The target is a bacterial nuclear transport factor 2 family protein.

Target sequence: MKIQNLNVNQLSADVYRNYLSYLKAMDEKDIETYGKFLADDVEMWFNNEQFGIGKETILKGLGEYWQSFVSIEHDLTNIYGTDKNYVLEALNHYKRHDGRDATVKAVAFTDLNYNGKVKSVRLYMDMAPIFK

Starting binder sequence: SEAVRELREFKRAFARRLRENPEEATVDAQAVLFGFGMLVMAVTAFSRTPDASDDAREWLRREAERFLAKARKIGALSEGELERLRRLFDEALR

Structure prediction before any mutation:
């Protein structure tokens, strides 16, 4: 995770620190720690597709998906919104098992529930650079 | 491509089947749907990428085979469905 390029942060200090810990768990592929941020009824979307409902299903799918690449690094550019509903603009730096590196711009919308757990994630990404 | 459109339609139909048949919507079946969604999205993006590399094509072929093996092991899709998906992935990645 890289924060040197962060221009805008509209989150409070506490929510920002919690969000950095959430993103760090993703970069480290730490499925157990990542799961602690999720509401039991979390929903996830990627582009135009809903991938699942519920923490157990999502953690199983993500844990397997994360093994398909060597690493991801979230390079944070901007964070807009409120402490409960925010959007990240980032560069995602991928390293694949087949030796390919790719950088793609990603935009991720996050909604927290009343307990501060992640209720919804809606990720948008142009995947074309991954395939060149 | 027609294969990519059929893959997306199959994904939507599978998602609908699990919603309408809760006893089939086990954690394993839903995780298969998650992995399928990710793979179909990747194949779709690949098919729309000018000058996509042969290395990317081969990587996606391996990911498609890994998915099909997992779906077969879990029993989430019939052998007929798995054979149809294999043909569609082969065509989409041609």
């Amino acid at each position: 995770m890289k924060i040197q390029n962060l221009n805008v942060n509209q989150l409070s200090a506490d929510v920002y620190r919690n969000y950095l810990s959430y993103l760090k768990a993703m970069d480290e592929k730490d499925i157990e720690t990542y799961g602690k941020f999720l509401a039991d009824d979390v929903e996830m979307w990627f582009n135009n597709e809903q991938f699942g409902i519920g923490k157990e299903t999502i953690l199983k799918g993500l844990g397997e998906y994360w093994q398909s690449f060597v690493s991801i690094e979230h390079d944070l550019t901007n964070i807009y919104g409120t402490d409960k509903n925010y959007v990240l603009e980032a560069l995602n730096h991928y390293k694949r098992h087949d030796g390919r590196d790719a950088t793609v711009k990603a935009v991720a919308f996050t909604d927290l529930n009343y307990n501060g757990k992640v209720k919804s994630v809606r990720l948008y990404m142009d995947m074309a650079p991954i395939f060149k | 491509s027609e294969a990519v459109r059929e893959l997306r339609e199959f994904k939507r139909a599978f998602a609908r089947r699990l919603r309408e048949n809760p006893e089939e919507a086990t954690v394993d079946a839903q995780a298969v749907l998650f992995g399928f969604g990710m793979l179909v999205m990747a194949v779709t993006a690949f098919s729309r990428t000018p000058d996509a590399s042969d290395d990317a094509r081969e990587w996606l072929r391996r990911e498609a085979e890994r998915f099909l093996a997992k779906a077969r092991k879990i029993g989430a899709l019939s052998e007929g469905e798995l054979e149809r998906l294999r043909r569609l992935f082969d065509e989409a990645l041609r």

All structures and binding effects here are computed predictions, not experimental measurements.

## Variant 1

Does changing the binder's aspartate 28 to glutamine and alanine 45 to glutamate strengthen, weaken or preserve predicted binding?

It preserves it, and the starting design stays. In helix 2, position 28 loses its salt bridge to the target's Lys60, while Glu45 rests against the target's Met127 and Phe131 as alanine does. The bridge seems dispensable.

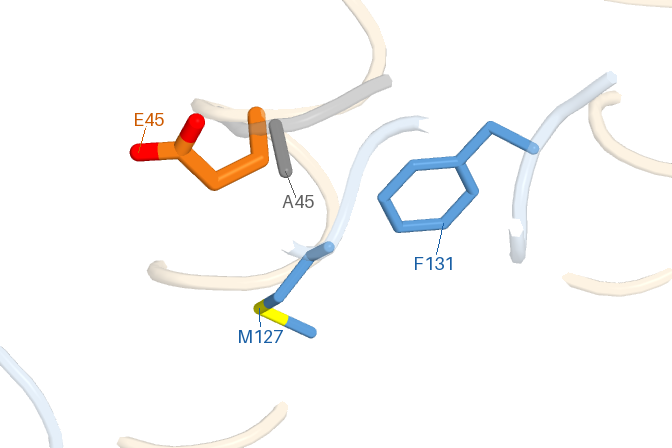
Alanine 45 to glutamate beside Met127 and Phe131, with the old side chain gray, the new one orange and target residues blue. Only one of the repeated predictions is pictured each time, with dashes for its possible hydrogen bonds; the discussion ignores those that don't recur across predictions.

## Variant 2

Would aspartate 28 to valine, with arginine 66 to lysine, be a predicted gain or loss for binding?

Neither, so both are dropped. Uncharged Val28 only grazes the target's Lys60, again giving up the salt bridge. In helix 3, Lys66 loses arginine's faint contact with the target's Glu64.

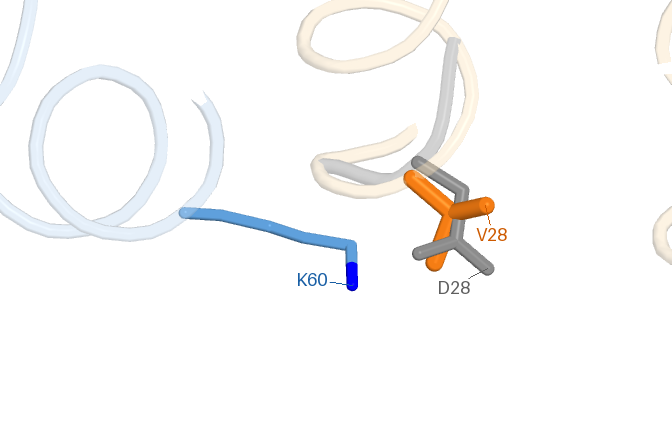
Aspartate 28 to valine beside the target's Lys60.

## Variant 3

Lysine 11 to histidine, with serine 53 to phenylalanine, would impair predicted recognition of the target. True?

True, severely, and the pair is rejected. The variant cannot be placed reliably, so its contacts are unknown. Originally, Lys11 in helix 1 forms a salt bridge with the target's Glu49 and hydrogen-bonds to its Gln50 backbone. The loop residue Ser53 hydrogen-bonds to the target's backbone at Phe131 and Lys132. Either replacement could be responsible.

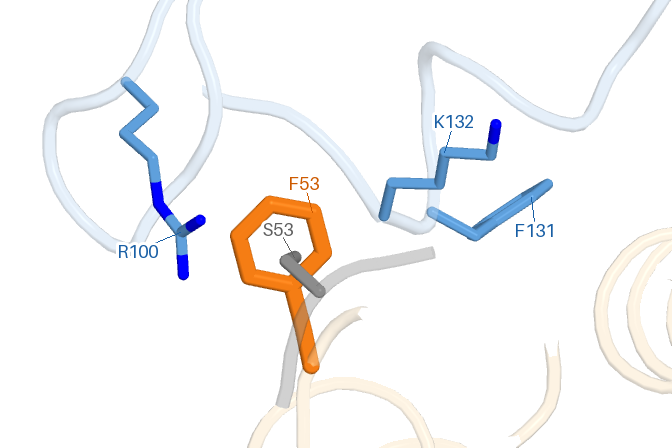
Serine 53 to phenylalanine near the target's Arg100, Phe131 and Lys132.

## Variant 4

With alanine 45 to glutamate and tryptophan 59 to phenylalanine, is binding expected to be better or worse than in the best design so far?

About the same, and neither is kept. Glu45 retains alanine's contacts. Trp59, in helix 3, lies against the target's Arg96, Asp98 and Phe131, whereas Phe59 just brushes its Ser68. The smaller aromatic ring appears tolerable despite those losses.

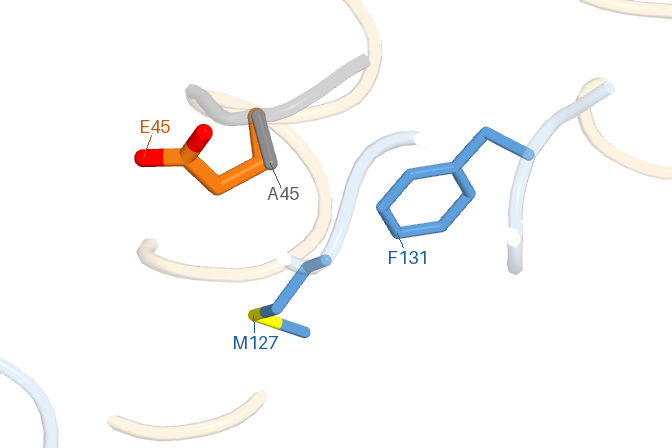
Alanine 45 to glutamate beside the target's Met127 and Phe131.

## Variant 5

What is your best estimate of how aspartate 55 to arginine affects binding?

The prediction is unchanged, so aspartate stays. Asp55, in helix 3, hardly reaches the target's Asp98 and Arg100. Arg55 forms a salt bridge with the first but presses against the like-charged second, so attraction and repulsion may cancel.

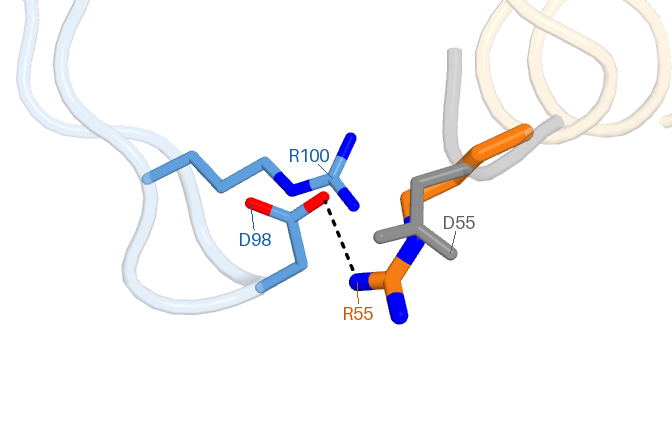
Aspartate 55 to arginine beside the target's Asp98 and Arg100.

## Variant 6

Is methionine 41 to aspartate, with alanine 45 to glutamate, a gain or a loss for modelled binding?

A loss, with no dependable bound structure, and both are discarded. Met41, in helix 2, sits against the target's Phe46, Asn47, Phe51 and Met127. Since Glu45 is tolerated in earlier variants, suspicion falls on putting aspartate's charge into this largely hydrophobic patch, although that replacement is not tested alone.

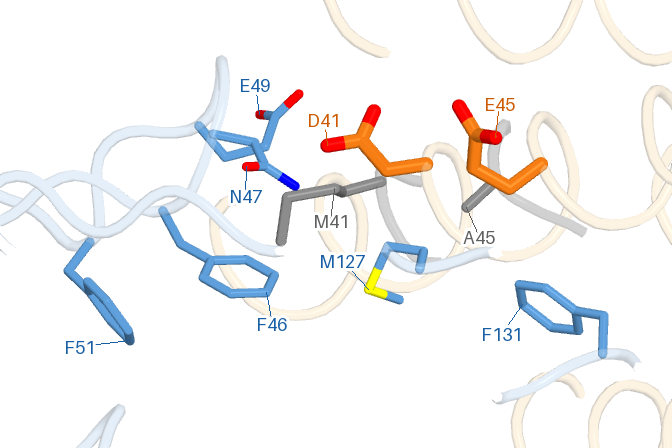
Methionine 41 to aspartate and alanine 45 to glutamate near the target's Phe46, Phe51, Met127 and Phe131.

## Variant 7

Threonine 49 to valine would impair predicted recognition. Is that so?

No, it improves, making this the best design so far. Swapping a hydroxyl for a methyl keeps this loop residue against the target's Ala128 and Lys132, though not Phe131. Elsewhere, the binder's Asp28 and Asp51 settle against the target's Lys60 and Lys132 respectively, and Trp59 hydrogen-bonds to the target's Ser68 backbone. A nonpolar side chain may seat the loop better.

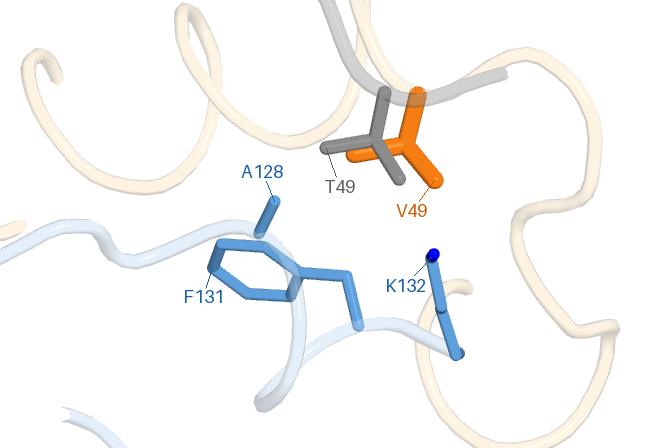
Threonine 49 to valine beside the target's Ala128, Phe131 and Lys132.

## Variant 8

Should a variant with glutamate 63 to proline and arginine 66 to methionine bind better or worse than the Val49 design?

Worse, by prediction, so neither is adopted. Pro63 keeps little of glutamate's contact with the target's Ser68, and Met66 cannot make the salt bridge that Arg66 now forms with the target's Glu64. The new packing by Asp28 and Asp51 also disappears. Proline may distort helix 3, but the two effects cannot be separated.

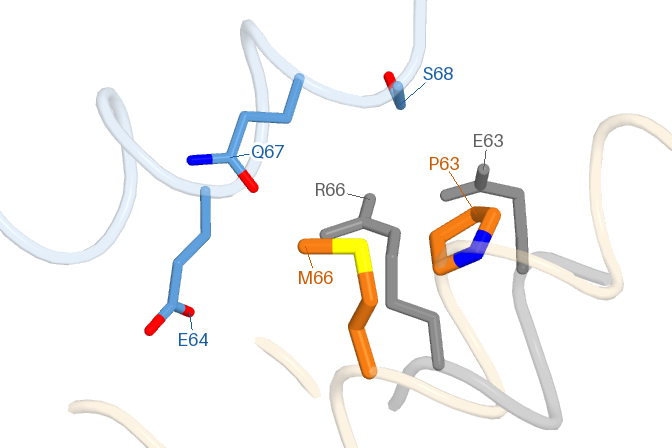
Glutamate 63 to proline and arginine 66 to methionine near the target's Glu64, Gln67 and Ser68.

## Variant 9

Does glutamine 30 to arginine strengthen, weaken or preserve binding?

It weakens it greatly, by this estimate, and glutamine stays. Both side chains touch the target's Thr57 from helix 2, though the binder's neighboring Val27 loses contact with the target's Lys60. So small a shift does not explain so large a drop.

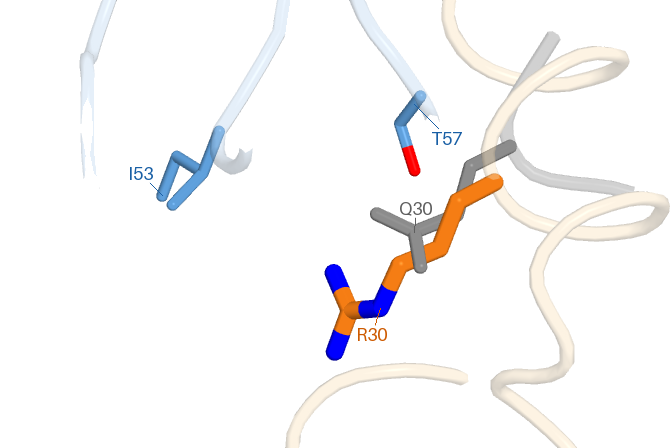
Glutamine 30 to arginine beside the target's Ile53 and Thr57.

## Variant 10

Would aspartate 55 to serine bring a gain or a loss in computed binding?

Neither one, and it is not kept. In the best design so far, Asp55 lies near the target's similarly charged Asp98. Serine removes that repulsion and hydrogen-bonds to the target's Arg100, apparently to little effect.

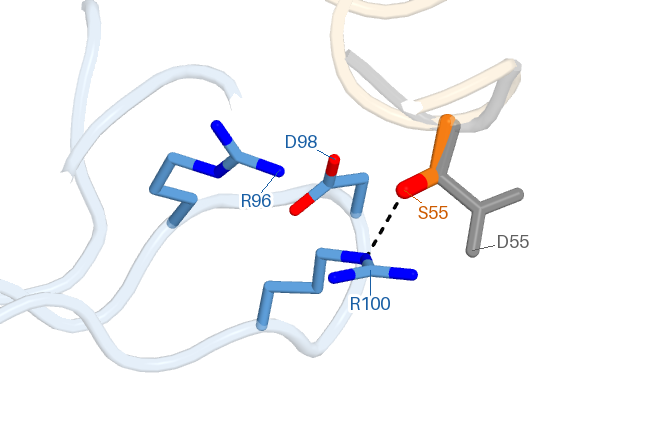
Aspartate 55 to serine near the target's Arg96, Asp98 and Arg100.

## Variant 11

Glutamine 30 to asparagine, with tryptophan 59 to isoleucine, would impair modelled recognition. True?

True, so both are set aside. Asn30 still meets the target's Thr57. Ile59 touches only the target's Asp98, giving up tryptophan's hydrogen bond to the Ser68 backbone and its packing with Arg96, Ile130 and Phe131. The binder's Val27, Asp28 and Glu63 also lose contacts. Losing the broad ring may matter, but the shorter side chain at 30 could too.

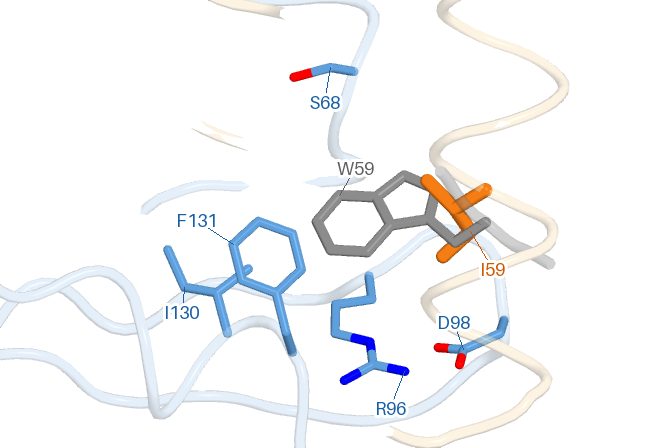
Tryptophan 59 to isoleucine near the target's Ser68, Arg96, Asp98, Ile130 and Phe131.

## Variant 12

With alanine 42 to phenylalanine and lysine 70 to arginine, is predicted binding better or worse?

Far better, and both join Val49 in the best design so far. From helix 2, Ala42 reaches only the target's Phe131, while Phe42 also meets Tyr65, Phe69, Met127 and Ile130. In helix 3, Arg70 keeps lysine's packing and salt bridge with the target's Glu64. The binder's Met41, Trp59 and Glu63 gain contacts too. Filling a hydrophobic pocket is the likely reason, although neither replacement is tested alone.

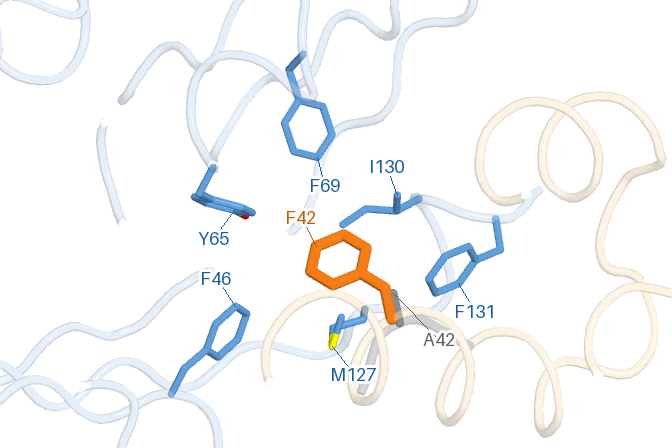
Alanine 42 to phenylalanine among the target's Tyr65, Phe69, Met127, Ile130 and Phe131.

## Variant 13

How would you expect valine 27 to tyrosine, with aspartate 55 to lysine, to affect binding?

It weakens sharply, by this estimate, and both are rejected. In helix 2, Tyr27 keeps valine's contact with the target's Glu56 but loses Lys60. Lys55 trades aspartate's current salt bridge with the target's Arg100 for contact with Asp98. The binder's Gln30, Met41 and Phe42 each lose a partner. Position 55 tolerates other replacements, so tyrosine's bulk may be unsettling the helix.

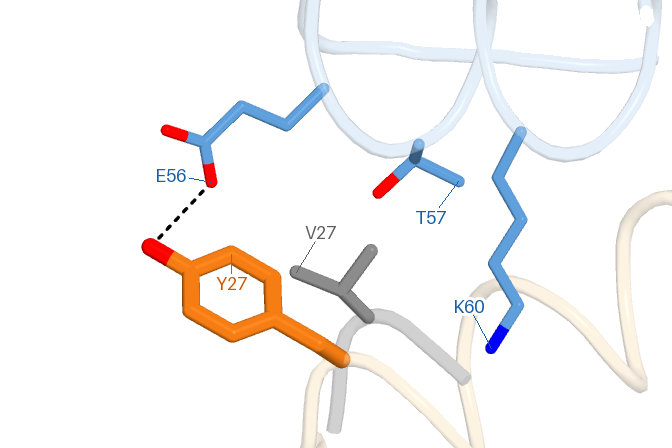
Valine 27 to tyrosine beside the target's Glu56, Thr57 and Lys60.

## Variant 14

With Phe42 and Arg70 in place, is aspartate 55 to serine a predicted gain or loss?

Neither, so aspartate remains. Hydrogen bonds to the target's Arg96 and Asp98 replace the salt bridge with Arg100, and the binder's Phe42 slips away from the target's Ile130. This polar patch seems to accept several arrangements.

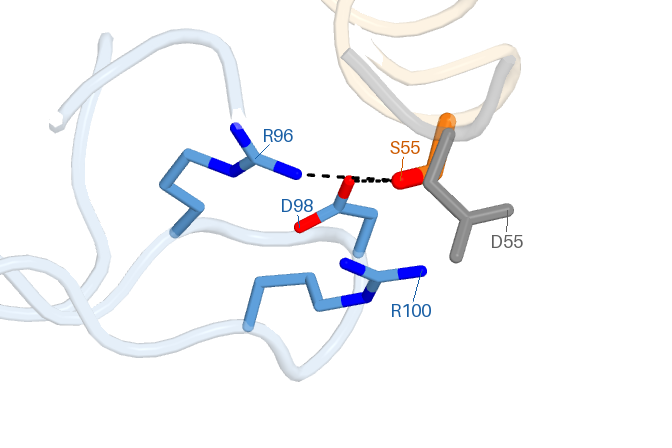
Aspartate 55 to serine near the target's Arg96, Asp98 and Arg100.

## Variant 15

Arginine 66 to lysine, on its own, would impair predicted recognition. True?

True, and arginine stays. Arg66 now lies along the target's Gln67, which lysine scarcely reaches. The binder's Phe42 loses the target's Phe69 and Ile130, and Asp51 loses packing with Lys132. Lysine is tolerated in variant 2, so its cost probably depends on the surrounding design.

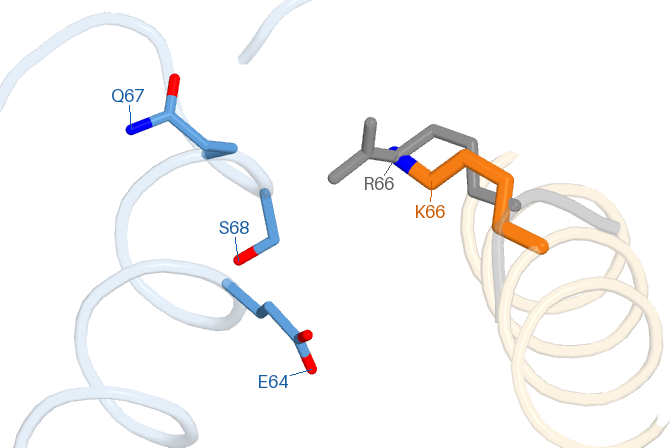
Arginine 66 to lysine near the target's Glu64, Gln67 and Ser68.

## Variant 16

Is the methionine 41 to glutamine variant expected to bind better or worse than the best design so far?

About the same, and methionine is retained. Gln41 still lies against the target's Phe46 and Phe51, loses Asn47 and Met127, and hydrogen-bonds to Glu49 and the Phe46 backbone. These bonds may offset the lost packing and the broken salt bridge between the binder's Asp51 and the target's Lys132.

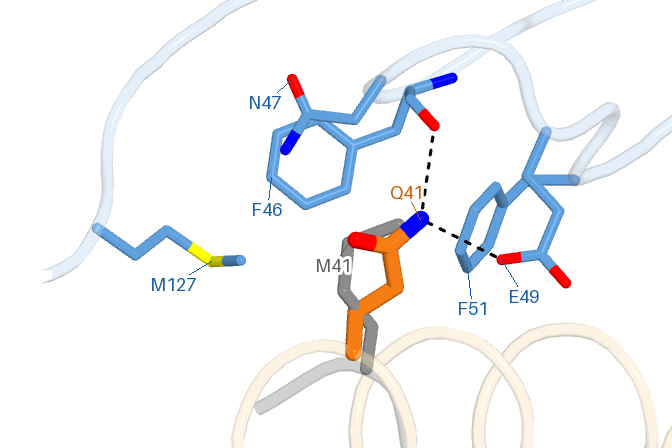
Methionine 41 to glutamine among the target's Phe46, Asn47, Glu49, Phe51 and Met127.

## Variant 17

Does alanine 52 to valine, with tryptophan 59 to aspartate, strengthen, weaken or preserve modelled binding?

It weakens it greatly, so neither is kept. In the loop, Val52 makes fuller contact with the target's Phe131. Asp59 forms salt bridges with the target's Arg96 and Arg100 but sits near negative Asp98, and loses tryptophan's Ser68 hydrogen bond and packing with Phe69 and Ile130. The binder's Phe42 and Asp51 lose contacts too. Salt bridges seem a poor substitute for the ring, though valine may contribute.

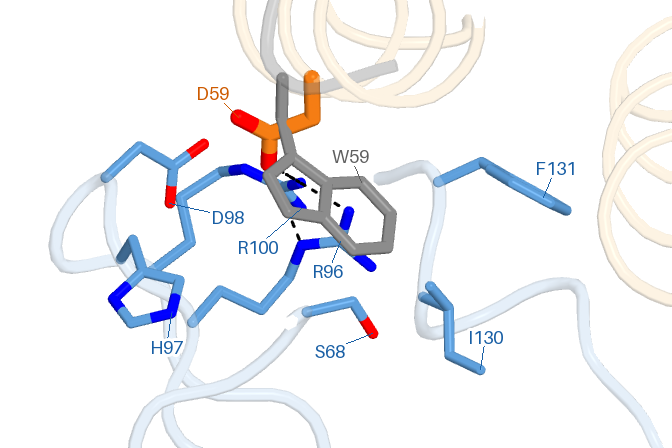
Tryptophan 59 to aspartate near the target's Ser68, Arg96, Asp98, Arg100 and Ile130.

## Variant 18

Would arginine 66 to glutamine, with arginine 70 to glutamate, be a gain or a loss?

A large predicted loss, and both arginines stay. Gln66 lets go of the target's Gln67, while Glu70 turns a salt bridge with the target's Glu64 into a meeting of like charges. In helix 2, Gln30 loses the target's Thr57, and Phe34 loses Ile58 and Leu62. Repulsion is a plausible cause, though position 66 is sensitive too.

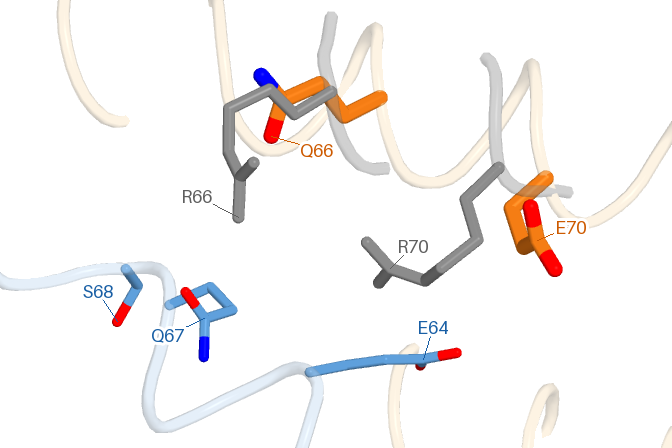
Arginine 66 to glutamine and arginine 70 to glutamate near the target's Glu64, Gln67 and Ser68.

## What the predictions favor

The best design overall is variant 12, with alanine 42 to phenylalanine, threonine 49 to valine and lysine 70 to arginine. It is predicted to bind far better than the starting design, with a confidently modelled interface.

Final binder sequence: SEAVRELREFKRAFARRLRENPEEATVDAQAVLFGFGMLVMFVTAFSRVPDASDDAREWLRREAERFLARARKIGALSEGELERLRRLFDEALR

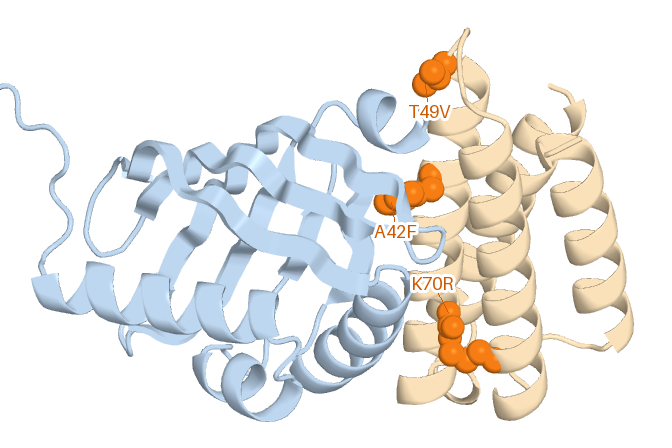
The final complex, with the target pale blue, the binder pale orange and side chains that differ from the start as orange spheres.

The predictions favor a hydrophobic face on the binder's helix 2, where Phe34, Met38, Met41 and Phe42 cover the target's Phe46, Phe51, Tyr65, Phe69, Met127 and Phe131, though positions 34 and 38 are never varied. They favor a large aromatic side chain at 42, nonpolar valine at 49, an aromatic ring at 59, arginine at 66 and a positive charge at 70 facing the target's Glu64. Binder positions 28, 45 and 55 appear permissive, and 41 accepts glutamine.

Arginine at 30 and, in the final design, lysine at 66 are disfavored on their own. Evidence from paired replacements also cautions against a negative charge at 41, 59 or 70, isoleucine at 59, a bulky ring at 27, proline at 63, and disturbing Lys11 and Ser53 together.